Q: The target is 2-heptaprenyl-1,4-naphthoquinone methyltransferase from Eubacteriales; the sequence may cover only one domain.

Target: MIFNIVNHLVKGSTDNIPLSDDSIDIVLASLILHEVQPLSRTMRQINRVLKENGQLLCLEYEKSEGAMDGPPLHIRVPSSVMEQELEKAGLNVTQKVFFRDNLYVITAKK

Starting binder: NGYAYFLPAKNASAKDLAKLIKSKPFGLIVFGKEPKKLSKEEKEKLFKEFVEKLKKAESKEEALLVIAEYILKL

Predicted starting complex, target first:
């Protein structure tokens, strides 16, 4: 049963995450970071809540004209820009993976 | 738009977690503090396996399954 896989569900703004510093092992940002403004504030919150050596996994659509799925092209964040924003927020990019449907995954560690 | 905080249940399957992630595509998903006692070497092995599988993924659905499997192993 799908409902047996979630113990806690909290809804709130990504620019002020109500979690303790250094408390989280892994953050998955799945198709969300193109919707936050400013991206830098959300990135700082992610960095804050991650434990030392904790990871961020970021899944997004690349800003490329051939894509049929995903958000409008103009709101997409290019993978190069996402990498720069992650590093600027103090996260160390560890992998960039590109695959079909113009998707990318960037992994980063605190 | 917001975020969702998840602490996966002990018996969660990768398929169920991937379906949950897919059903909330606009959510930041934060995974909690039930760390397994994995050595640095074990974590590195899991990460390399994850990256290798992710590179082979042919769809968003397959990528989400690979991600879910990785999260559950940590």
């Amino acid at each position: 049963m799908i409902f047996n896989i979630v113990n806690h569900l909290v809804k709130g703004s990504t620019d002020n995450i109500p979690l303790s510093d250094d408390s989280i092992d892994i953050v998955l940002a799945s198709l969300i970071l193109h919707e936050v403004q400013p991206l830098s504030r959300t990135m700082r919150q992610i960095n804050r809540v991650l434990k030392e050596n904790g990871q961020l996994l970021c899944l997004e659509y690349e800003k490329s004209e051939g894509a049929m799925d995903g958000p409008p092209l103009h709101i997409r964040v290019p993978s190069s820009v996402m990498e720069q924003e992650l590093e600027k927020a103090g996260l160390n990019v560890t992998q960039k993976v590109f695959f079909r449907d113009n998707l990318y995954v960037i992994t980063a560690k605190k | 738009n917001g975020y969702a905080y998840f602490l996966p249940a002990k018996n969660a399957s990768a398929k169920d977690l991937a379906k949950l992630i897919k059903s909330k595509p606009f959510g930041l998903i934060v995974f909690g503090k039930e760390p397994k006692k994995l050595s640095k070497e074990e974590k590195e092995k899991l990460f390399k396996e994850f990256v290798e599988k992710l590179k082979k993924a042919e769809s968003k659905e397959e990528a989400l399954l690979v991600i879910a499997e990785y999260i559950l192993k940590l």

All structures and outcomes discussed here are computed by models, and none has been measured in a laboratory.

Take the starting binder as the reference. p.Leu20Tyr/p.Tyr70Arg: keep or toss, binding-wise?

A: Toss; binding is predicted to worsen. In the reference, the binder's Leu20, on helix 1, sits against target Ile5 and Val6, while its Tyr70, on helix 3, hydrogen-bonds to target Gln55 and covers Leu57. Tyr20 keeps only a faint touch on Val6, and Arg70 loses the hydrogen bond and merely grazes Leu57. A likely reason is that a charged side chain suits the nonpolar Leu57 poorly, but the two mutations aren't separated. The reference stands.

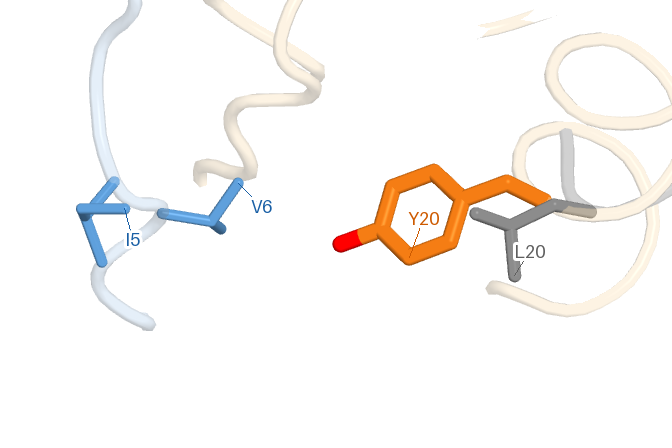
Close-up of p.Leu20Tyr, with the old side chain gray, the new one orange, and target Ile5 and Val6 blue. Only one of the repeated predictions is pictured each time, with dashes for its possible hydrogen bonds; some don't hold up in repeat predictions, and the text doesn't count them.

Q: Is it true that p.Phe47Leu/p.Val51Glu would leave binding to the target unaffected?

A: No, binding is predicted to drop. Both residues lie on the binder's helix 2. Phe47 rests on target Gln95 and Thr107; Leu47 holds Gln95, gives up Thr107 and picks up Thr94. Glu51 stays on Gln95 and also meets Val97. Contacts are traded rather than simply lost, so they explain the drop only in part. The smaller side chain at 47 may fill the space less well. The reference is unchanged.

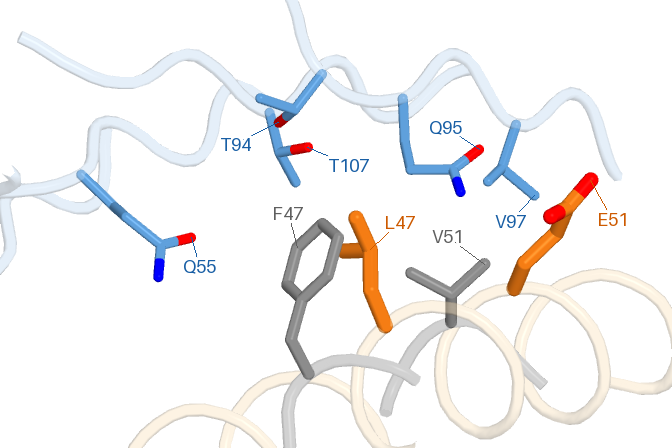
Close-up of p.Phe47Leu/p.Val51Glu, with target Gln55, Thr94, Gln95, Val97 and Thr107.

Q: Evaluate the effect of p.Lys24Phe/p.Lys60Arg on the affinity of the binder for the target.

A: No discernible effect on affinity is predicted. Residue 24, in a loop of the binder, has no lasting contact with the target as either Lys or Phe. Residue 60, on helix 3, moves from target Leu103 to target Leu31 when Lys becomes Arg. One basic side chain replaces another and one leucine contact replaces another, which probably accounts for the even result. The variant isn't carried forward.

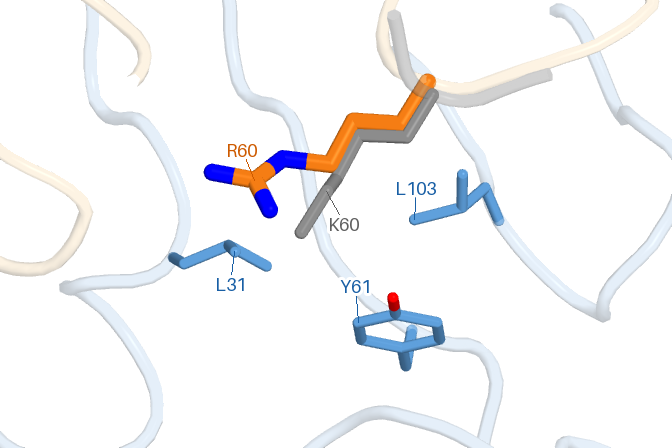
Close-up of p.Lys60Arg, with target Leu31, Tyr61 and Leu103.

Q: Tighter or looser binding after p.Leu17Met/p.Lys33Trp?

A: Neither, really, according to the prediction. Leu17, on helix 1 of the binder, packs against target Ile5, and Met17 loses that contact. Lys33, in a loop, only brushes target Asp25 and Lys51; Trp33 lies on Asp25 and Ile26, and its backbone hydrogen-bonds to Asp25. The gain at 33 may offset the loss at 17, along with contacts that the binder's Tyr3 gives up. The reference stays in place.

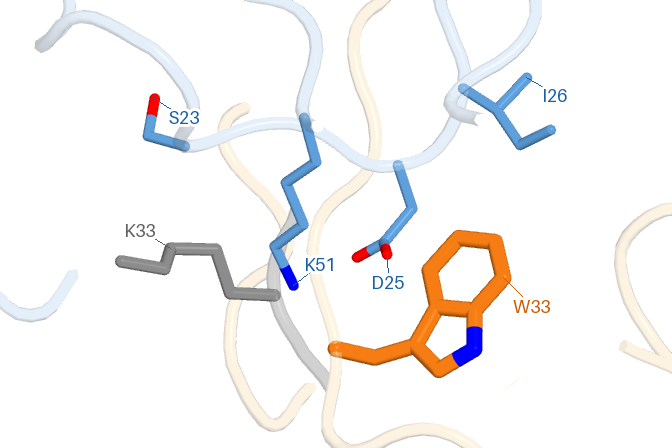
Close-up of p.Lys33Trp, with target Ser23, Asp25, Ile26 and Lys51.

Q: Does p.Ile21Lys/p.Phe47Arg improve binding, or is it a liability?

A: It's a serious liability: binding is predicted to be far worse. The model no longer settles on a way for the binder to dock, so the new side chains have no contacts to read. In the reference, Ile21 on helix 1 covers target Leu28, and Phe47 on helix 2 covers Gln95 and Thr107. The variant replaces two nonpolar side chains with positive charges, and the lost hydrophobic contact is the likely problem. Which mutation matters more is unknown, and the reference remains.

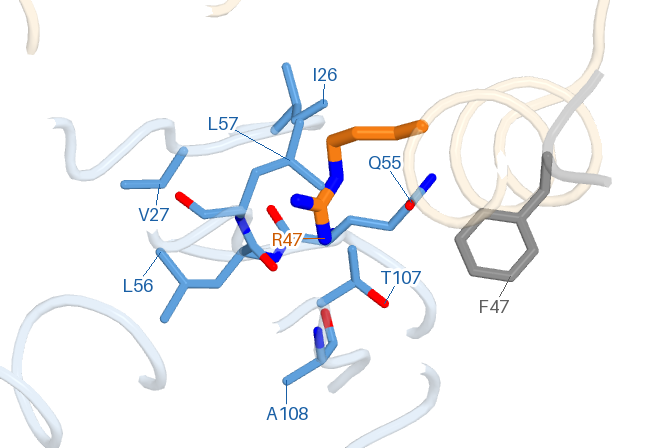
Close-up of p.Phe47Arg, the variant laid onto the reference's pose, with target Ile26, Val27, Gln55, Leu56, Leu57, Thr107 and Ala108.

Q: Would p.Lys33Gln/p.Leu54Arg be a gain or a loss for binding to the target?

A: A loss, by prediction. Gln33 gains a backbone hydrogen bond to target Asp25, much as Trp33 does. Leu54, on the binder's helix 2, packs into target Val97, Phe99 and Val105. Arg54 keeps only Phe99 of these and forms a salt bridge with target Asp101. That new charge pair probably doesn't repay the lost nonpolar packing, though the binder's Tyr3 also shifts and the pair isn't split. The reference is kept.

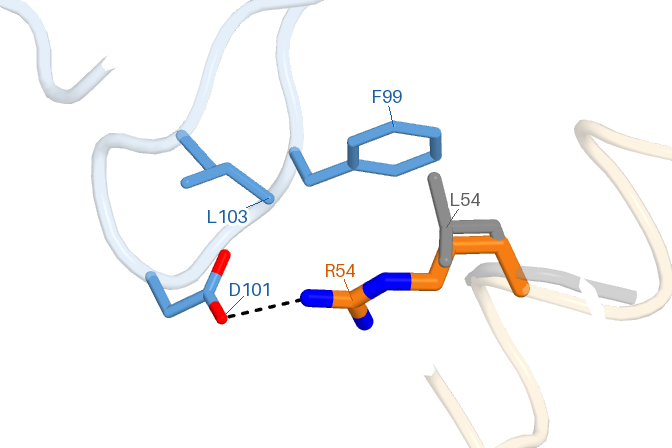
Close-up of p.Leu54Arg, the old binder laid onto the new pose, with target Phe99, Asp101 and Leu103.

Q: p.Lys24Leu/p.Lys33Arg: keep or toss, binding-wise?

A: Either. Binding is predicted to be unaffected. Leu24 is as idle toward the target as Lys24. Arg33 settles on target Asp25, where Lys33 only brushes it, and its backbone hydrogen-bonds there too. Opposite charges suit each other at this spot, yet no overall benefit is predicted; small losses by the binder's Tyr3 and Leu28 may cancel it. The reference doesn't change.

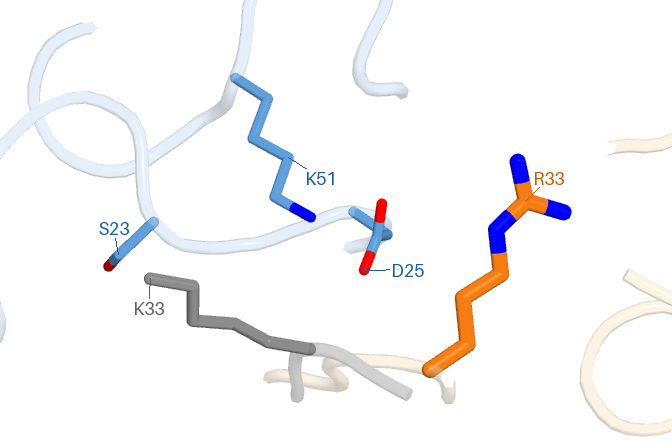
Close-up of p.Lys33Arg, with target Ser23, Asp25 and Lys51.

Q: Is it true that p.Asn1Lys/p.Tyr70Asn would leave binding to the target unaffected?

A: No, binding is predicted to drop. At the binder's first residue, Asn and Lys both make only passing contact, near target Glu35. On helix 3, Asn70 loses everything Tyr70 has: the hydrogen bond to target Gln55 and the packing on Gln55 and Leu57. The shorter side chain probably can't replace the aromatic ring, although Tyr3 and Phe6 of the binder also lose contacts. The reference holds.

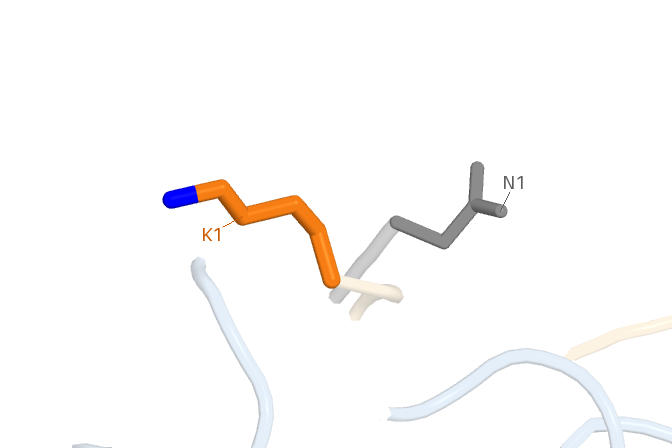
Close-up of p.Asn1Lys, the old binder laid onto the new pose, with no target residue close enough to be drawn.

Q: Evaluate the effect of p.Leu28Trp/p.Ile71Glu on the affinity of the binder for the target.

A: Affinity is predicted to decrease sharply, and the model finds no dependable placement for the variant. In the reference, Leu28 on the binder's strand 2 nestles among target Thr14, Val27, Ala29, Ile32 and Ile46, and Ile71 on helix 3 meets target Ile26. Trp is probably too large for the first site, and a negative charge suits the second poorly. The variant doesn't show which does the damage. The reference is retained.

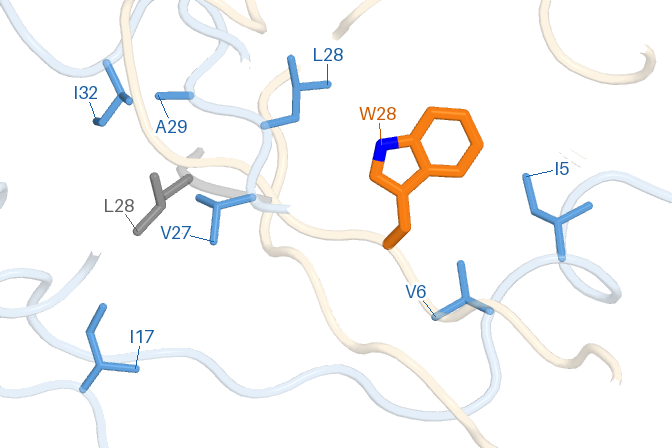
Close-up of p.Leu28Trp, the variant laid onto the reference's pose, with target Ile5, Val6, Ile17, Val27, Leu28, Ala29 and Ile32.

Q: Tighter or looser binding after p.Gly2Pro/p.Ala9Glu?

A: Neither; the two are predicted to be about equal. Near the start of the binder, Gly2 just grazes target Gly12 and Thr14, whereas Pro2 lies on Ile32 and Val36. In the loop after strand 1, Ala9 packs on target Ile5 and pairs with it backbone to backbone; Glu9 loses that pairing and only skims Ile5 and Asn7. The nonpolar gain at 2 may balance the loss at 9. The reference isn't replaced.

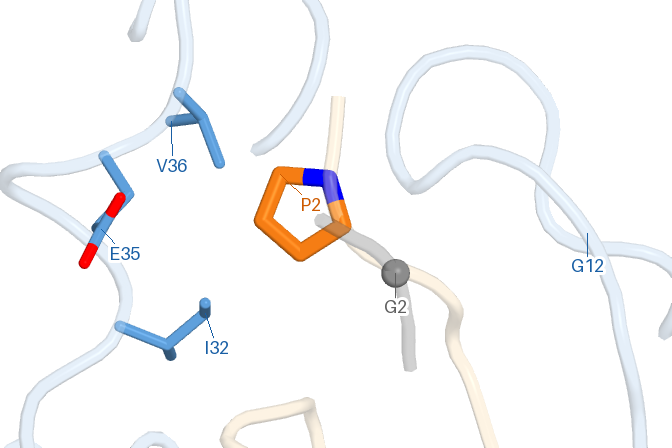
Close-up of p.Gly2Pro, with target Gly12, Ile32, Glu35 and Val36.

Q: Does p.Pro8Leu/p.Lys55His improve binding, or is it a liability?

A: It's a liability, and a large one by prediction: the docked arrangement becomes unreliable. The reference contacts don't explain why. Pro8, in a binder loop, has only slight contact with target Ile5 and Asn7, and Lys55, on helix 2, packs on target Val97. Neither looks like a mainstay of the interface, and the mutations aren't tested apart. The reference stays as it is.

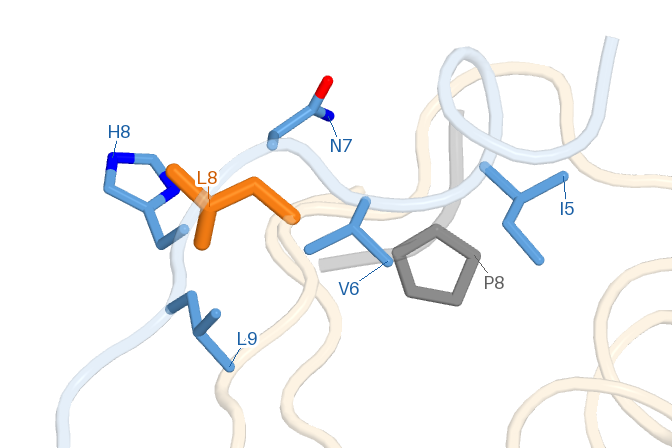
Close-up of p.Pro8Leu, the variant laid onto the reference's pose, with target Ile5, Val6, Asn7, His8 and Leu9.

Q: Would p.Ala12Asn/p.Ile29Tyr be a gain or a loss for binding to the target?

A: Neither one, by prediction. Ala12, in a binder loop, touches target Ile5, and Asn12 doesn't. On strand 2, Tyr29 keeps the backbone pairing and packing with target Leu28 that Ile29 has, and adds Ser30. The larger side chain therefore seems tolerated at 29, with its extra contact perhaps offsetting the loss at 12 and several by Tyr3. The reference is still the one to beat.

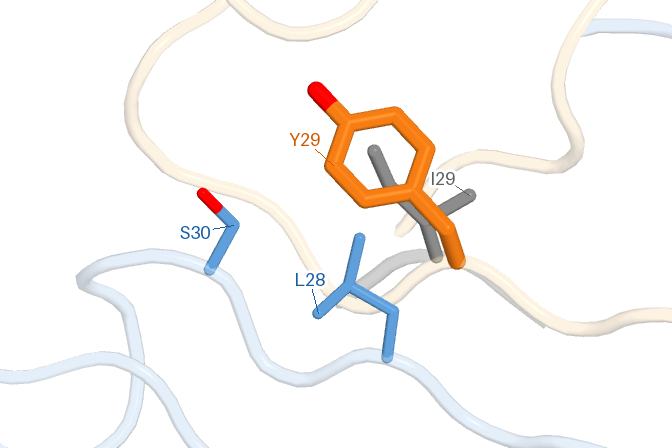
Close-up of p.Ile29Tyr, with target Leu28 and Ser30.

Q: p.Ala9Lys/p.Val30Leu: keep or toss, binding-wise?

A: Keep; binding is predicted to improve. Lys9 retains the backbone pairing with target Ile5, packs on Asn4 and Val6, and its side chain hydrogen-bonds to the backbone of Phe3. Leu30, on strand 2, meets the same target residues as Val30: Ile24 and Val27. The longer, polar side chain at 9 probably contributes through its new contacts, but the benefit can't be assigned to one mutation. This variant becomes the reference, so Lys9 and Leu30 are carried forward.

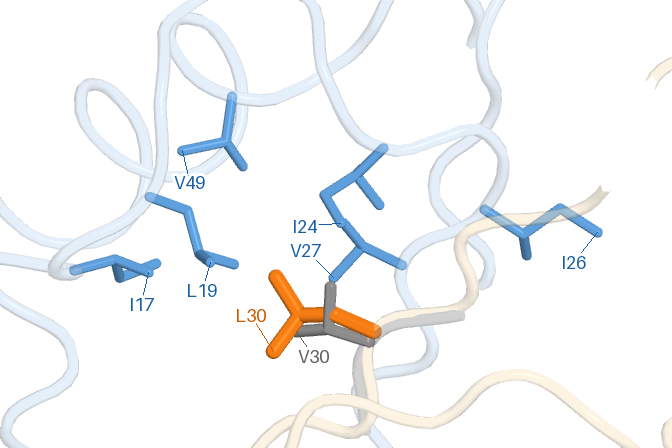
Close-up of p.Val30Leu, with target Ile17, Leu19, Ile24, Ile26, Val27 and Val49.

Q: Against that new reference, is it true that p.Gly27Met/p.Glu58Trp would leave binding to the target unaffected?

A: No, binding is predicted to drop a long way. Gly27, just before strand 2, barely meets target Leu28 and Ile32. Met27 packs on target Phe3, Ile5, Ile26 and Leu28, but with the whole binder docked differently. Glu58, in a loop, lightly touches target Arg100 and Asp101, and Trp58 has no lasting contact. The added bulk at 27 may be what disturbs the docking; more contacts for one residue don't rescue it. The reference keeps its place.

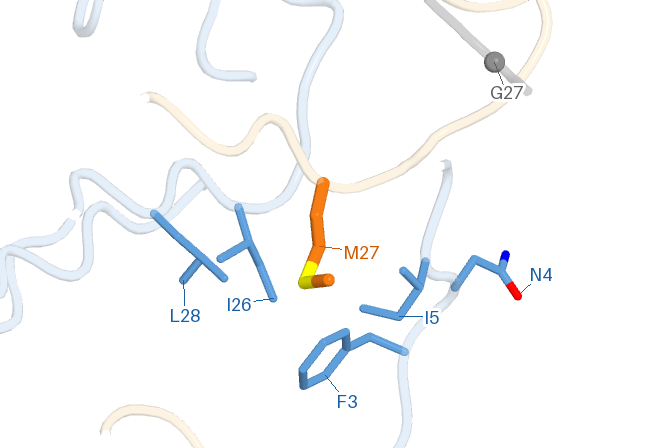
Close-up of p.Gly27Met, the old binder laid onto the new pose, with target Phe3, Asn4, Ile5, Ile26 and Leu28.

Q: Evaluate the effect of p.Leu54Glu/p.Tyr70Glu on the affinity of the binder for the target.

A: Affinity is predicted to decrease greatly, with no trustworthy docked structure. Leu54 packs on target Val97, Phe99 and Val105; Tyr70 packs on Gln55 and Leu57 and hydrogen-bonds to Gln55. Two negative charges replace these side chains, and acids are probably a poor match for such nonpolar surroundings. The shares of the two mutations remain unknown. The reference survives.

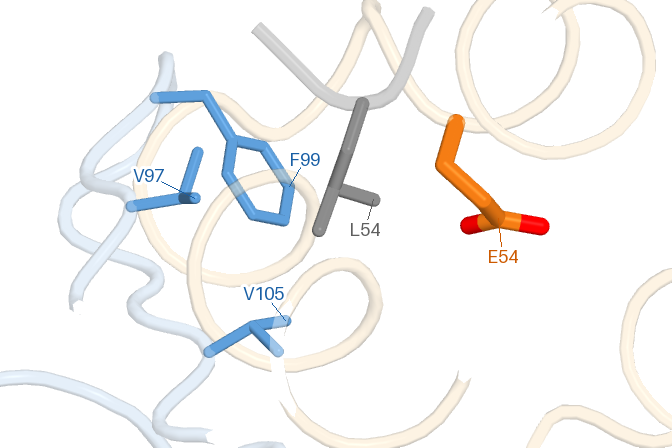
Close-up of p.Leu54Glu, the variant laid onto the reference's pose, with target Val97, Phe99 and Val105.

Q: Tighter or looser binding after p.Leu7Arg/p.Lys60Ile?

A: Tighter, by prediction. Leu7, in the loop after strand 1, packs on target His8 and hydrogen-bonds with Asn7 through its backbone. Arg7 keeps a backbone hydrogen bond to Asn7 and packs there instead of on His8. On helix 3, Ile60 holds target Leu103 and adds Leu59, and nearby Ala57 of the binder now reaches Phe99. A nonpolar side chain probably suits this patch better than Lys, though the share due to Arg7 is unresolved. The variant becomes the reference.

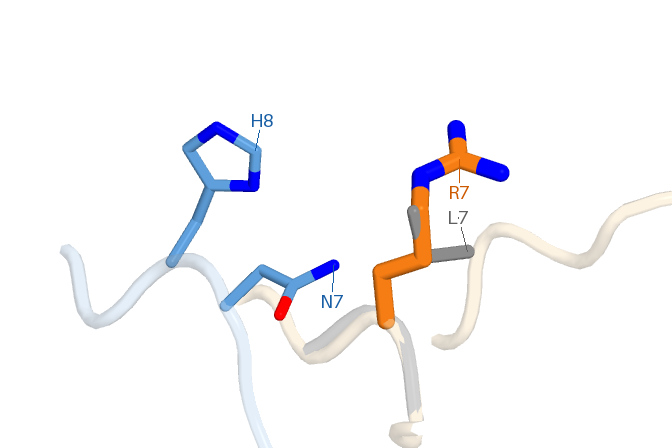
Close-up of p.Leu7Arg, with target Asn7 and His8.

Q: Which design is the overall best, and what does it carry?

A: It's this last reference, with p.Leu7Arg/p.Ala9Lys/p.Val30Leu/p.Lys60Ile relative to the start. Its binding is predicted to be far better than the starting binder's, and its modelled interface is confident.

Final binder: NGYAYFRPKKNASAKDLAKLIKSKPFGLILFGKEPKKLSKEEKEKLFKEFVEKLKKAESIEEALLVIAEYILKL

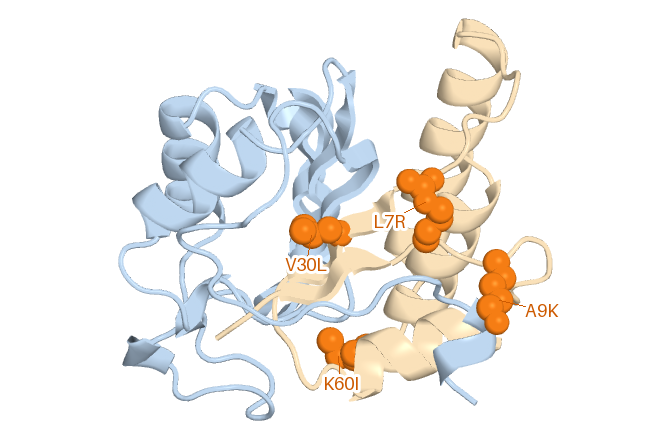
The whole final complex, target pale blue and binder pale orange, with the side chains that differ from the start as orange spheres.

Q: What does this target want from a binder?

A: The predictions favor a nonpolar core with polar contacts around it. On the binder's helix 2, keep Leu54 against target Val97, Phe99 and Val105: Arg and Glu both appear in losing variants. Keep Phe47 as well, since neither Leu nor Arg does well there. On helix 3, Tyr70 offers both an aromatic ring for target Leu57 and a hydrogen bond to Gln55; Arg, Asn and Glu all accompany losses. Each of those mutations has a partner, so the case is consistent rather than proven.

Ile60 is favored beside target Leu59 and Leu103, while Arg at that position is merely neutral in its pair. Leu28, Ile21 and Ile71 also belong to the nonpolar core, and the predictions advise against charge at 21 or 71 and against Trp at 28, again from paired mutations.

Around the edge, Lys9 looks useful near target Phe3 and Asn4, whereas Glu9 brings no net gain. In the final model Lys9 still packs on Asn4, but its hydrogen bond to Phe3 is no longer listed. Position 33 accepts Trp or Arg near target Asp25 without predicted benefit, and position 24 tolerates Phe or Leu. Leave Gly27 and Pro8 alone unless a mutation can be tested singly: both appear in variants with large predicted losses, and for Pro8 the contacts give no clear reason.